A binder at this site on a Streptomyces AraC family transcriptional regulator had to satisfy two kinds of surface at once: helices and loops displaying small or aliphatic side chains, and exposed arginines and lysine that can reward charge pairing. The binder was an antibody Fv. All structures and outcomes here are model-based predictions, and none was tested experimentally.

Target sequence: MVDCGLEWDAIVITPLKRGLAALTHLALPIDRGYPVLADYVRQELIVHVRAGTARRCTAQGTRSLTTGSWLLMPTGQRGSLSATWLSTPHPTRPRFVDPGELSDALRHVDQTGAA

Starting Fv: VH: QVQLQQSGAELVKPGASVKLSCKASGYTFTSPFTYWVKQRPGQGLEWIGEIDLEYLETNFNEKFKSKATLTVDKSSSTAYMQLSSLTSEDSAVYYCTRSVNFKYWGQGTLVTVSA VL: DIQMTQSPASLSVSVGETVTITCRASENIIYFVAWYQQKQGKSPQLLVYAADYLEDGVPSRFSGSGSGTQYSLKINSLQSEDFGSYYCQHYIRYHTTFGGGTKLEIK

In silico complex, binder last:
């Protein structure tokens, strides 16, 4: 388990496909080191953001993981029963999705809906 | 409203170089990438490469790695692509695009390589 | 690199017909797929993102579908303004690639 809010906060997006659509709207490829996990069991996307910034995401259908929250993390890039890395952290550079931009992307996605 | 304005058409001789520009207006720092795409007359779209405006990192289609150089001037919100050692195969329309919702494309710059 | 194989390369169809264009990716791209329409002499225009999300202002006769390695764009009840070229694109990784395109001509 990892204690959130020390090095990063997280935004949990439901359902998973909605979160994936927001990433595509932001054009965030999975090999750029923006930390993102997919929980295929719970159908959630877990997006890391800079510590202390989770409140800037105001989109409905999200929840924040901040100081005192615990997240079950897979080890060694292998999938777990709950969540797997979709996009792994950059090895040397801090790259985080901006929570305000994520919030805006989610609003856009909600307005356009699945076809 | 994001707009991408590209530089005007170029008529150049084989062996020369050309530098194309792509100026963003209405831009915020919501997406760090500018993409460049080639389209020869009557043909499809071919990705050339991208530049990360935050860390100034570039990634290229291997086909264009020795052909294209990507730079940016952040103070003017202008991305540049230099094409070197031009041949007739480089005659094409070149687009820049930003990946905020994949909506914003420049108008294209026609490059004609003629003896 | 991920290859995007798009078919058919061209179609000649009548107004009112239904058209389906397909793209197959060489590996799982997890809905990181966009579809574009390009009119002669114009820049590409986004129709669909995330495989099946219709961009704002795009007519509801357009729809996207698919998962894994196989994705489709469908145009129901084709209109005369729908002629042009159509491209799929993956953008799951930095080596984004486009399908070869489909030229849609109205009879």

The prefixes H: and L: mark the binder's heavy and light chains, each numbered sequentially; residues without a prefix belong to the target. At the start, the heavy chain set H:E50 against R32, H:D52 against R95, and H:E57 against R93 and R95. The light chain covered the helical residues K17, A21, T24 and V109 and reached the loop from I30 to R32. Each variant was built on the best design so far, the parent sequence, and compared with it.

With H:V100A, L:Y31F, L:Y53M and L:I92F, the binder was predicted to rank above the starting design. The pose shifted. In CDR-H3, the valine had only grazed H25, whereas the smaller alanine settled against A27 and P29. L:F31 kept K17 but left L20, and L:F92 still lay against I30, without the earlier backbone hydrogen bond. L:M53 held V109 and traded A21 and G113 for H108. With so much moving, no single edit could take the credit, and all four were carried forward.

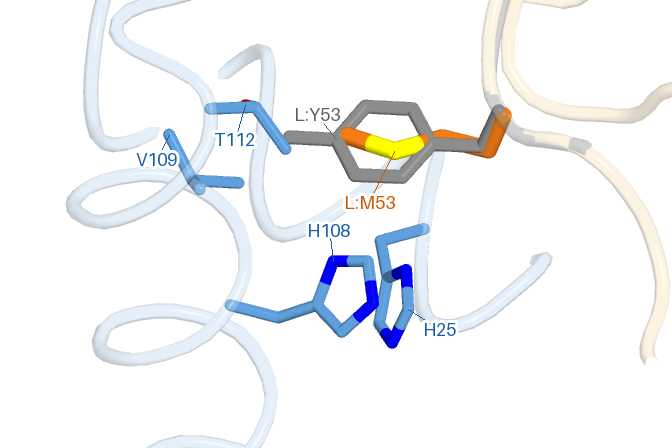
L:Y53M near H25, H108, V109 and T112, with the old binder laid onto the new pose, the old side chain gray, the new one orange and target residues blue. In every panel, a dashed line is a polar contact in that particular model; the description keeps to bonds found in a majority of the models.

Once H:F29E, L:R93N and L:Y94W were in the sequence, predicted affinity was lower. The arginine in CDR-L3 had touched I30 and hydrogen-bonded to the backbone of L86; the short asparagine merely brushed D31. The tryptophan kept the backbone bonds to D31 and R32 and added packing, while H:E29 came into marginal contact with the like-charged E101. Lost reach or charge repulsion may have contributed, and the edits were dropped.

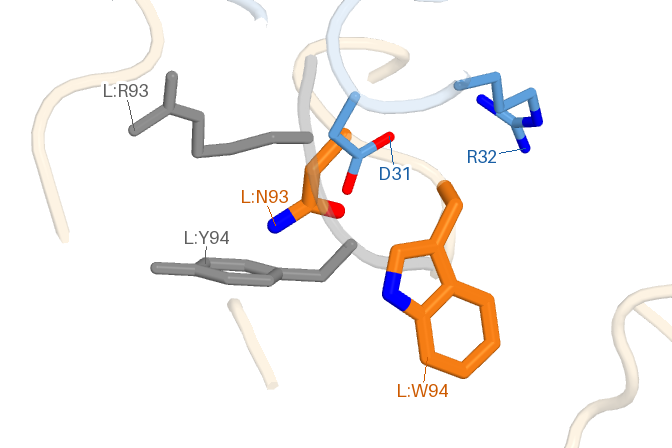
L:Y94W and L:R93N beside D31 and R32, with the old binder laid onto the new pose.

Model output for H:L56D, L:F32L and L:M53Y: improved binding to the target. The restored tyrosine in CDR-L2 spread over A21, V109, G113 and A114, a surface of small residues that plausibly suited a flat ring better than a flexible methionine. L:L32 kept I30 and exchanged L23 and T24 for L20. Position H:56 made no lasting contact before or after, but H:S31 gained a hydrogen bond to the A27 backbone. This variant became the parent sequence.

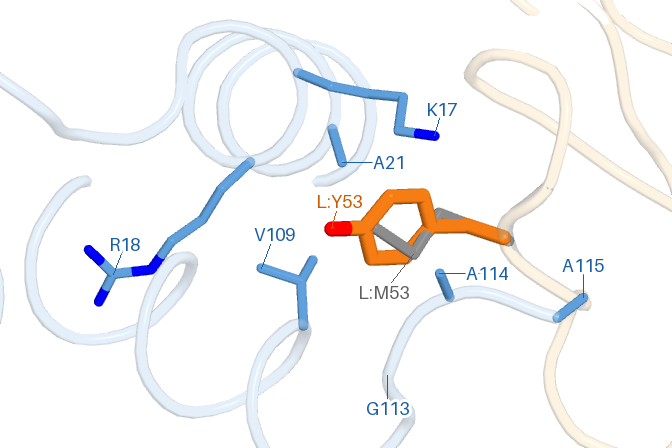
L:M53Y among K17, A21, V109, G113 and A114, with the old binder laid onto the new pose.

In the H:E57D, L:L32Y, L:F92E and L:Y94M variant, the modelled interaction with the target was greatly weakened. L:F92 had rested on I30 and L86, and the glutamate hardly reached I30. Putting a carboxylate beside those aliphatic residues was a plausible cost, though it was not isolated. L:Y32 exchanged L20 for T24, and L:M94 kept the backbone bond to R32. H:D57 swapped a hydrogen bond to H90 for salt bridges with R93 and R95, which did not rescue the set. It was discarded.

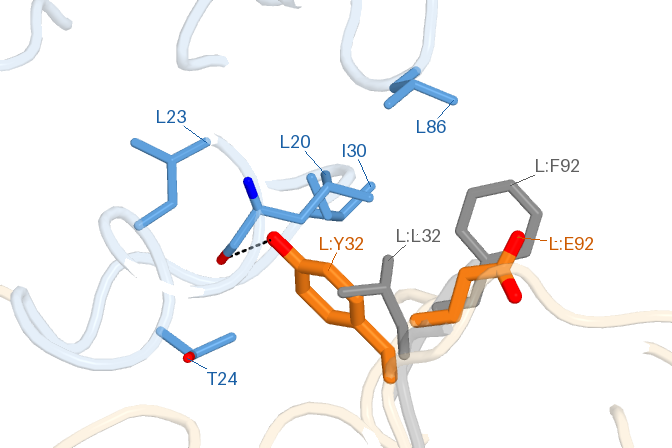
L:L32Y and L:F92E with L20, L23, T24, I30 and L86.

The H:S31D, H:Y55H and L:A50Y variant showed sharply reduced predicted binding and was also discarded. It could not be placed reliably on the target, so there were no new contacts to read. In the parent sequence, H:S31 had bonded to A27, H:Y55 had lain against R93 and R95, and L:A50 had sat against A21. A tyrosine may have crowded that close alanine pairing, or histidine may have covered the arginines poorly.

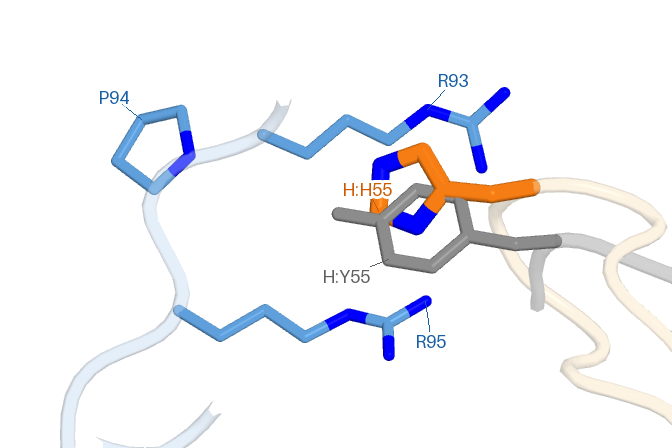
H:Y55H and the target residues R93, P94 and R95.

With H:P32F, L:D56N and L:Y94F, the binder was expected to rank alongside the parent sequence, which was retained. H:F32 reached A27, but its neighbour H:S31 lost its hold there, so one contact seemed to replace another. L:F94 leaned on R32 in place of the earlier backbone bond, and L:N56 gave up only faint contacts with H108 and T112.

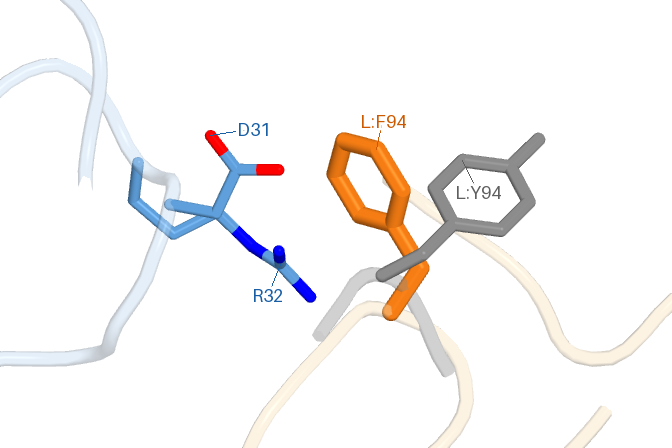
L:Y94F beside D31 and R32.

Once H:F29L, H:S31N, H:S99G and H:A100V were introduced, computed affinity was about the same, and none was kept. The asparagine preserved the bond to the A27 backbone and added P29. The valine spanned A27, L28 and P29, where alanine had touched only P29, while the glycine largely released A27. H:L29 stayed off the target. The heavy chain apparently had several equivalent ways to cover this loop.

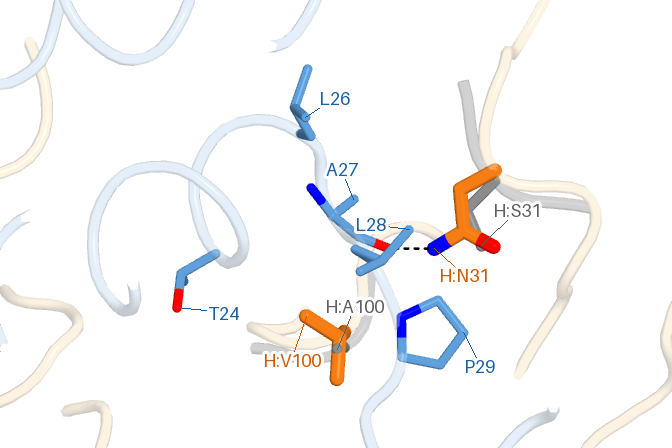
H:S31N and H:A100V along T24, L26, A27, L28 and P29.

Model output for H:Y55W, H:E57V and H:N101Y: essentially unaltered binding, leaving the parent sequence in place. The tryptophan kept R93 and R95 and extended to H90, whose hydrogen bond to H:E57 vanished with the valine. H:Y101 added H25 to its contact with T24. H:E54 paired with R95 and L:R93 with D31, but the light chain lost some packing against I30 and L86, so gains and losses may have cancelled.

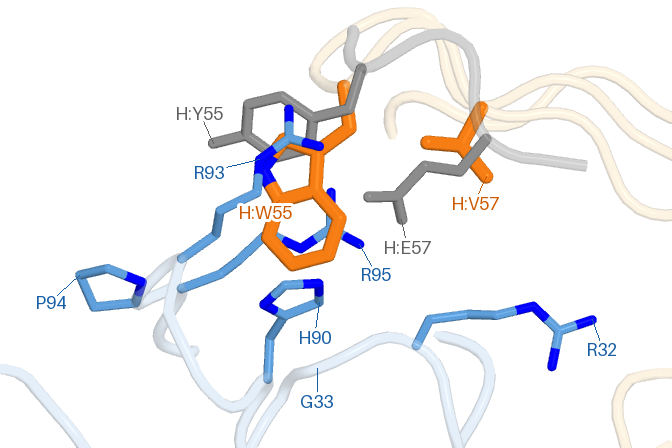
H:Y55W and H:E57V near R32, H90, R93, P94 and R95.

In the H:S99R, L:I30L, L:D52G and L:R93K variant, the predicted interaction was preserved, and the edits were not adopted. The glycine gave up a salt bridge with K17 and a backbone bond with A115, and the lysine lost a bond to the W85 backbone. In return, H:R99 bonded to the backbone of T24 and H25, and L:L30 added L20 to Y40 and L86. The K17 salt bridge was thus dispensable, at least in this company.

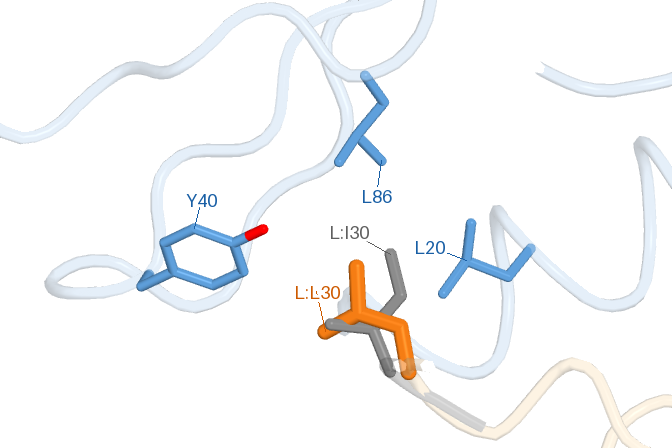
L:I30L with L20, Y40 and L86.

The H:S31E, H:S99G and L:Y94N variant showed little change in modelled binding and was set aside. The glutamate lay along A27 and P29 without the serine's hydrogen bond, and the glycine again loosened from A27, but H:A100 and H:N101 formed bonds to the backbone of A27 and T24, respectively. L:N94 kept the bond to R32, as might be expected for one made through the binder's main chain.

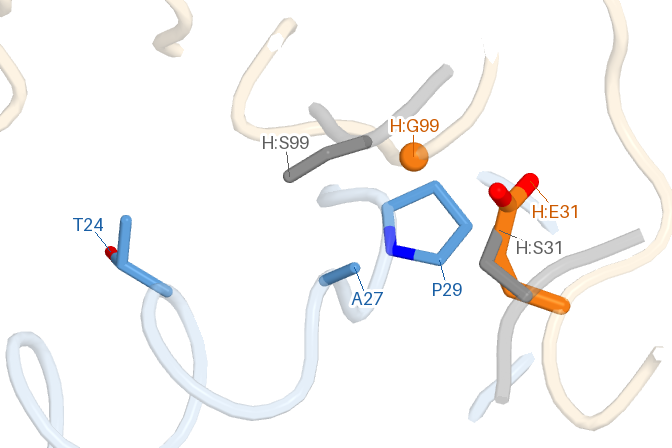
H:S31E and H:S99G near T24, A27 and P29.

With H:N101A and L:Y94V, the binder was predicted to rank above the parent sequence. The tyrosine had offered R32 a backbone bond, whereas the compact valine nestled against both D31 and R32. The alanine nearly withdrew from T24, and the adjacent H:A100 regained A27. Smaller side chains may have let both loops seat more comfortably, although L:F92 lost L86 and neither edit was tested alone. Both entered the parent sequence.

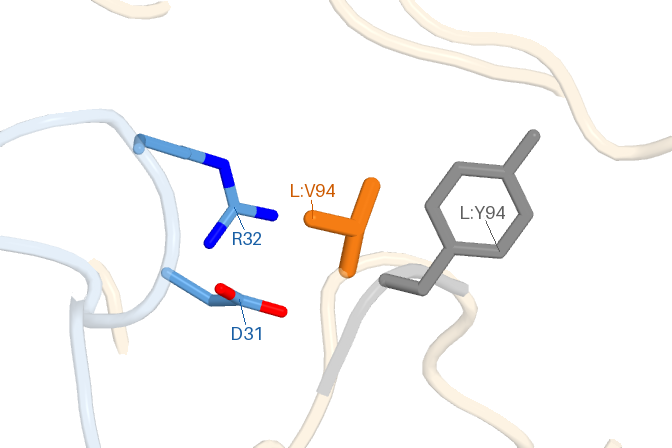
L:Y94V beside D31 and R32.

Once H:T28R, H:F29S and L:I30V were in place, expected affinity was roughly unchanged, so they were not carried forward. The two CDR-H1 positions had been clear of the target, and only the serine now skimmed A27. The shorter L:V30 kept Y40 but no longer reached L86, with no evident penalty.

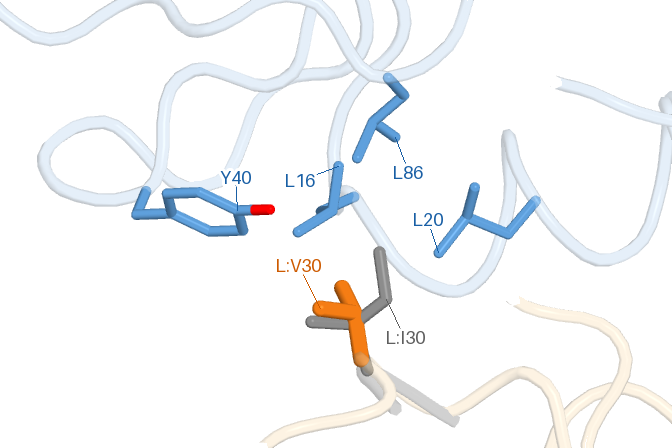
L:I30V with L16, L20, Y40 and L86.

Model output for H:T28R and H:K103Q: no appreciable change in binding. Neither original residue had engaged the target, and both replacements only brushed H25. H:F29 picked up L26, but these adjustments at the rim left the parent sequence standing.

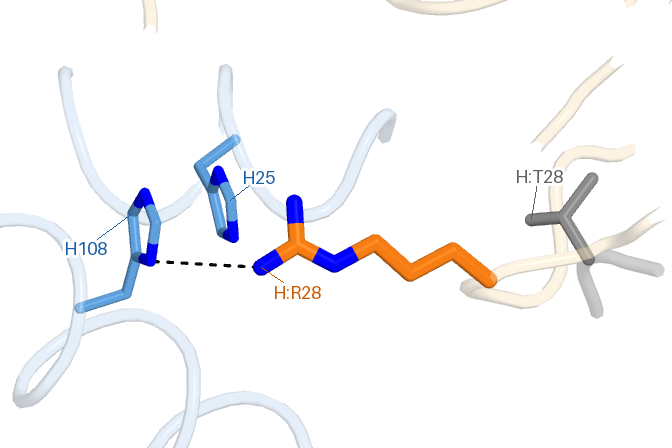
H:T28R near H25 and H108.

In the H:S31D, H:K103Q and L:I30V variant, the computed interaction was maintained, and the parent sequence stayed. The aspartate traded the hydrogen bond to A27 for contact with A27 and P29, and H:Q103 stayed clear. L:V30 again lost L86, which L:F92 took up. Tolerance of H:S31D here, albeit in a different background, pointed to H:Y55H or L:A50Y as the likelier source of the earlier large drop.

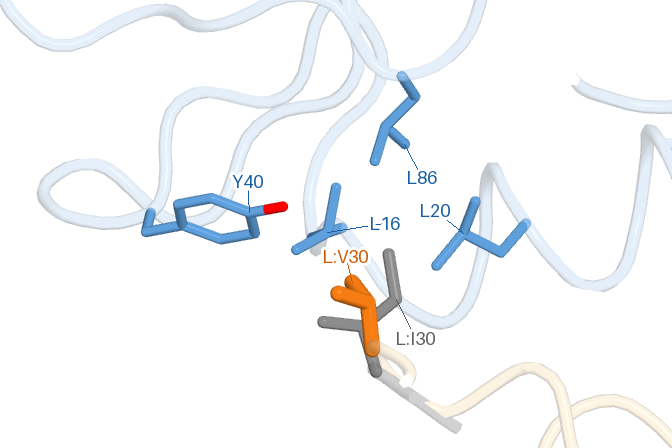
L:I30V among L16, L20, Y40 and L86.

The H:T28R and H:F102L variant showed much the same predicted binding and was not kept. Neither position held a persistent contact before or after. H:F102 had touched A27 in the starting design, but by this stage its ring appeared dispensable.

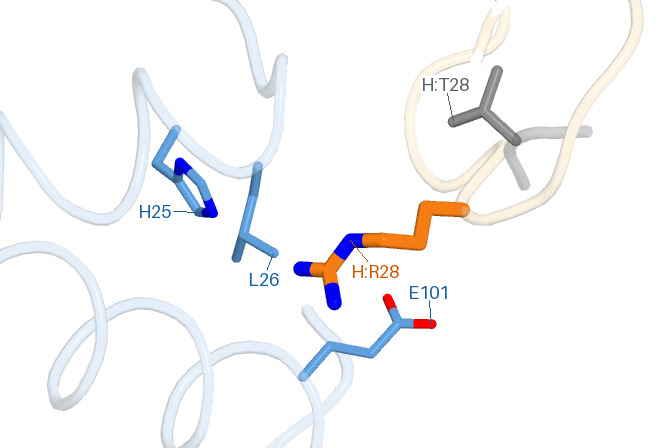
H:T28R near H25, L26 and E101.

With H:T30M, H:Y55I, H:A100I and L:L32Y, the binder was predicted to rank level with the parent sequence, which was retained. H:M30 firmed up a slight contact with L26, and H:I100 covered A27 and P29 as alanine had. H:I55 kept R93 and R95 and added a backbone bond to R93, suggesting that an aromatic ring was not essential there. L:Y32 held L20 and added I30. Its tolerance here made L:F92E more suspect in the earlier variant that contained both.

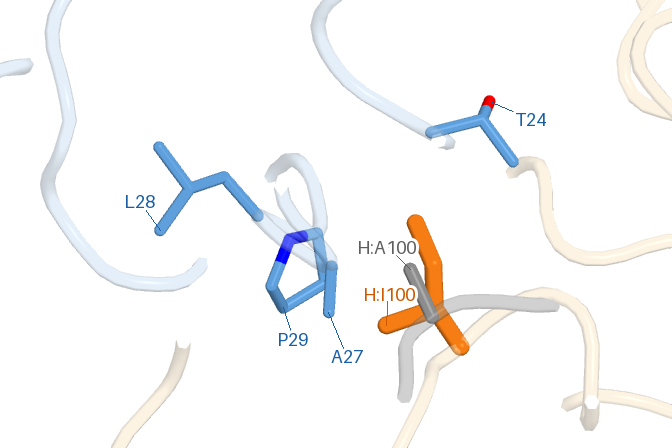
H:A100I against the region of T24, A27, L28 and P29.

The best design overall was the one that introduced H:N101A and L:Y94V, and it also carried H:L56D, H:V100A, L:Y31F, L:F32L and L:I92F. It was predicted to bind far better than the starting Fv, with a confidently modelled interface.

Final Fv: VH: QVQLQQSGAELVKPGASVKLSCKASGYTFTSPFTYWVKQRPGQGLEWIGEIDLEYDETNFNEKFKSKATLTVDKSSSTAYMQLSSLTSEDSAVYYCTRSAAFKYWGQGTLVTVSA VL: DIQMTQSPASLSVSVGETVTITCRASENIIFLVAWYQQKQGKSPQLLVYAADYLEDGVPSRFSGSGSGTQYSLKINSLQSEDFGSYYCQHYFRVHTTFGGGTKLEIK

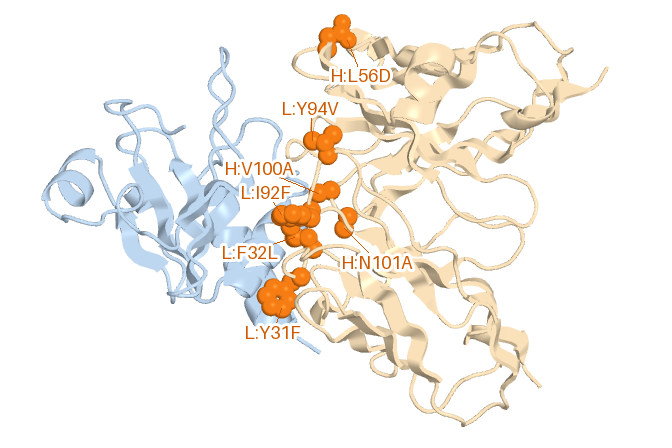
The whole final complex, with the target pale blue, the binder pale orange and side chains that differ from the start as orange spheres.

The predictions favored carboxylates at H:E50 and H:D52 facing R32 and R95, with H:F33 and a sizeable hydrophobic residue at H:55 lying along the arginines. The loop around A27 and P29 accepted alanine, valine or isoleucine at H:100 and several polar residues at H:31. On the helical surface, the favored arrangement was tyrosines at L:49, L:53 and L:91 covering A21, T24 and V109, with a small residue at L:50. The patch formed by L20, I30, Y40 and L86 suited hydrophobic side chains at L:30, L:32 and L:92. Valine at L:94 against D31 and R32, together with alanine at H:101, gave the best modelled fit.

The changes most worth avoiding were a charge at L:92, bulk at L:50 and histidine at H:55, though each was seen only alongside other edits. Extra salt bridges, larger rings and changes at the rim brought no dependable gain in predicted binding.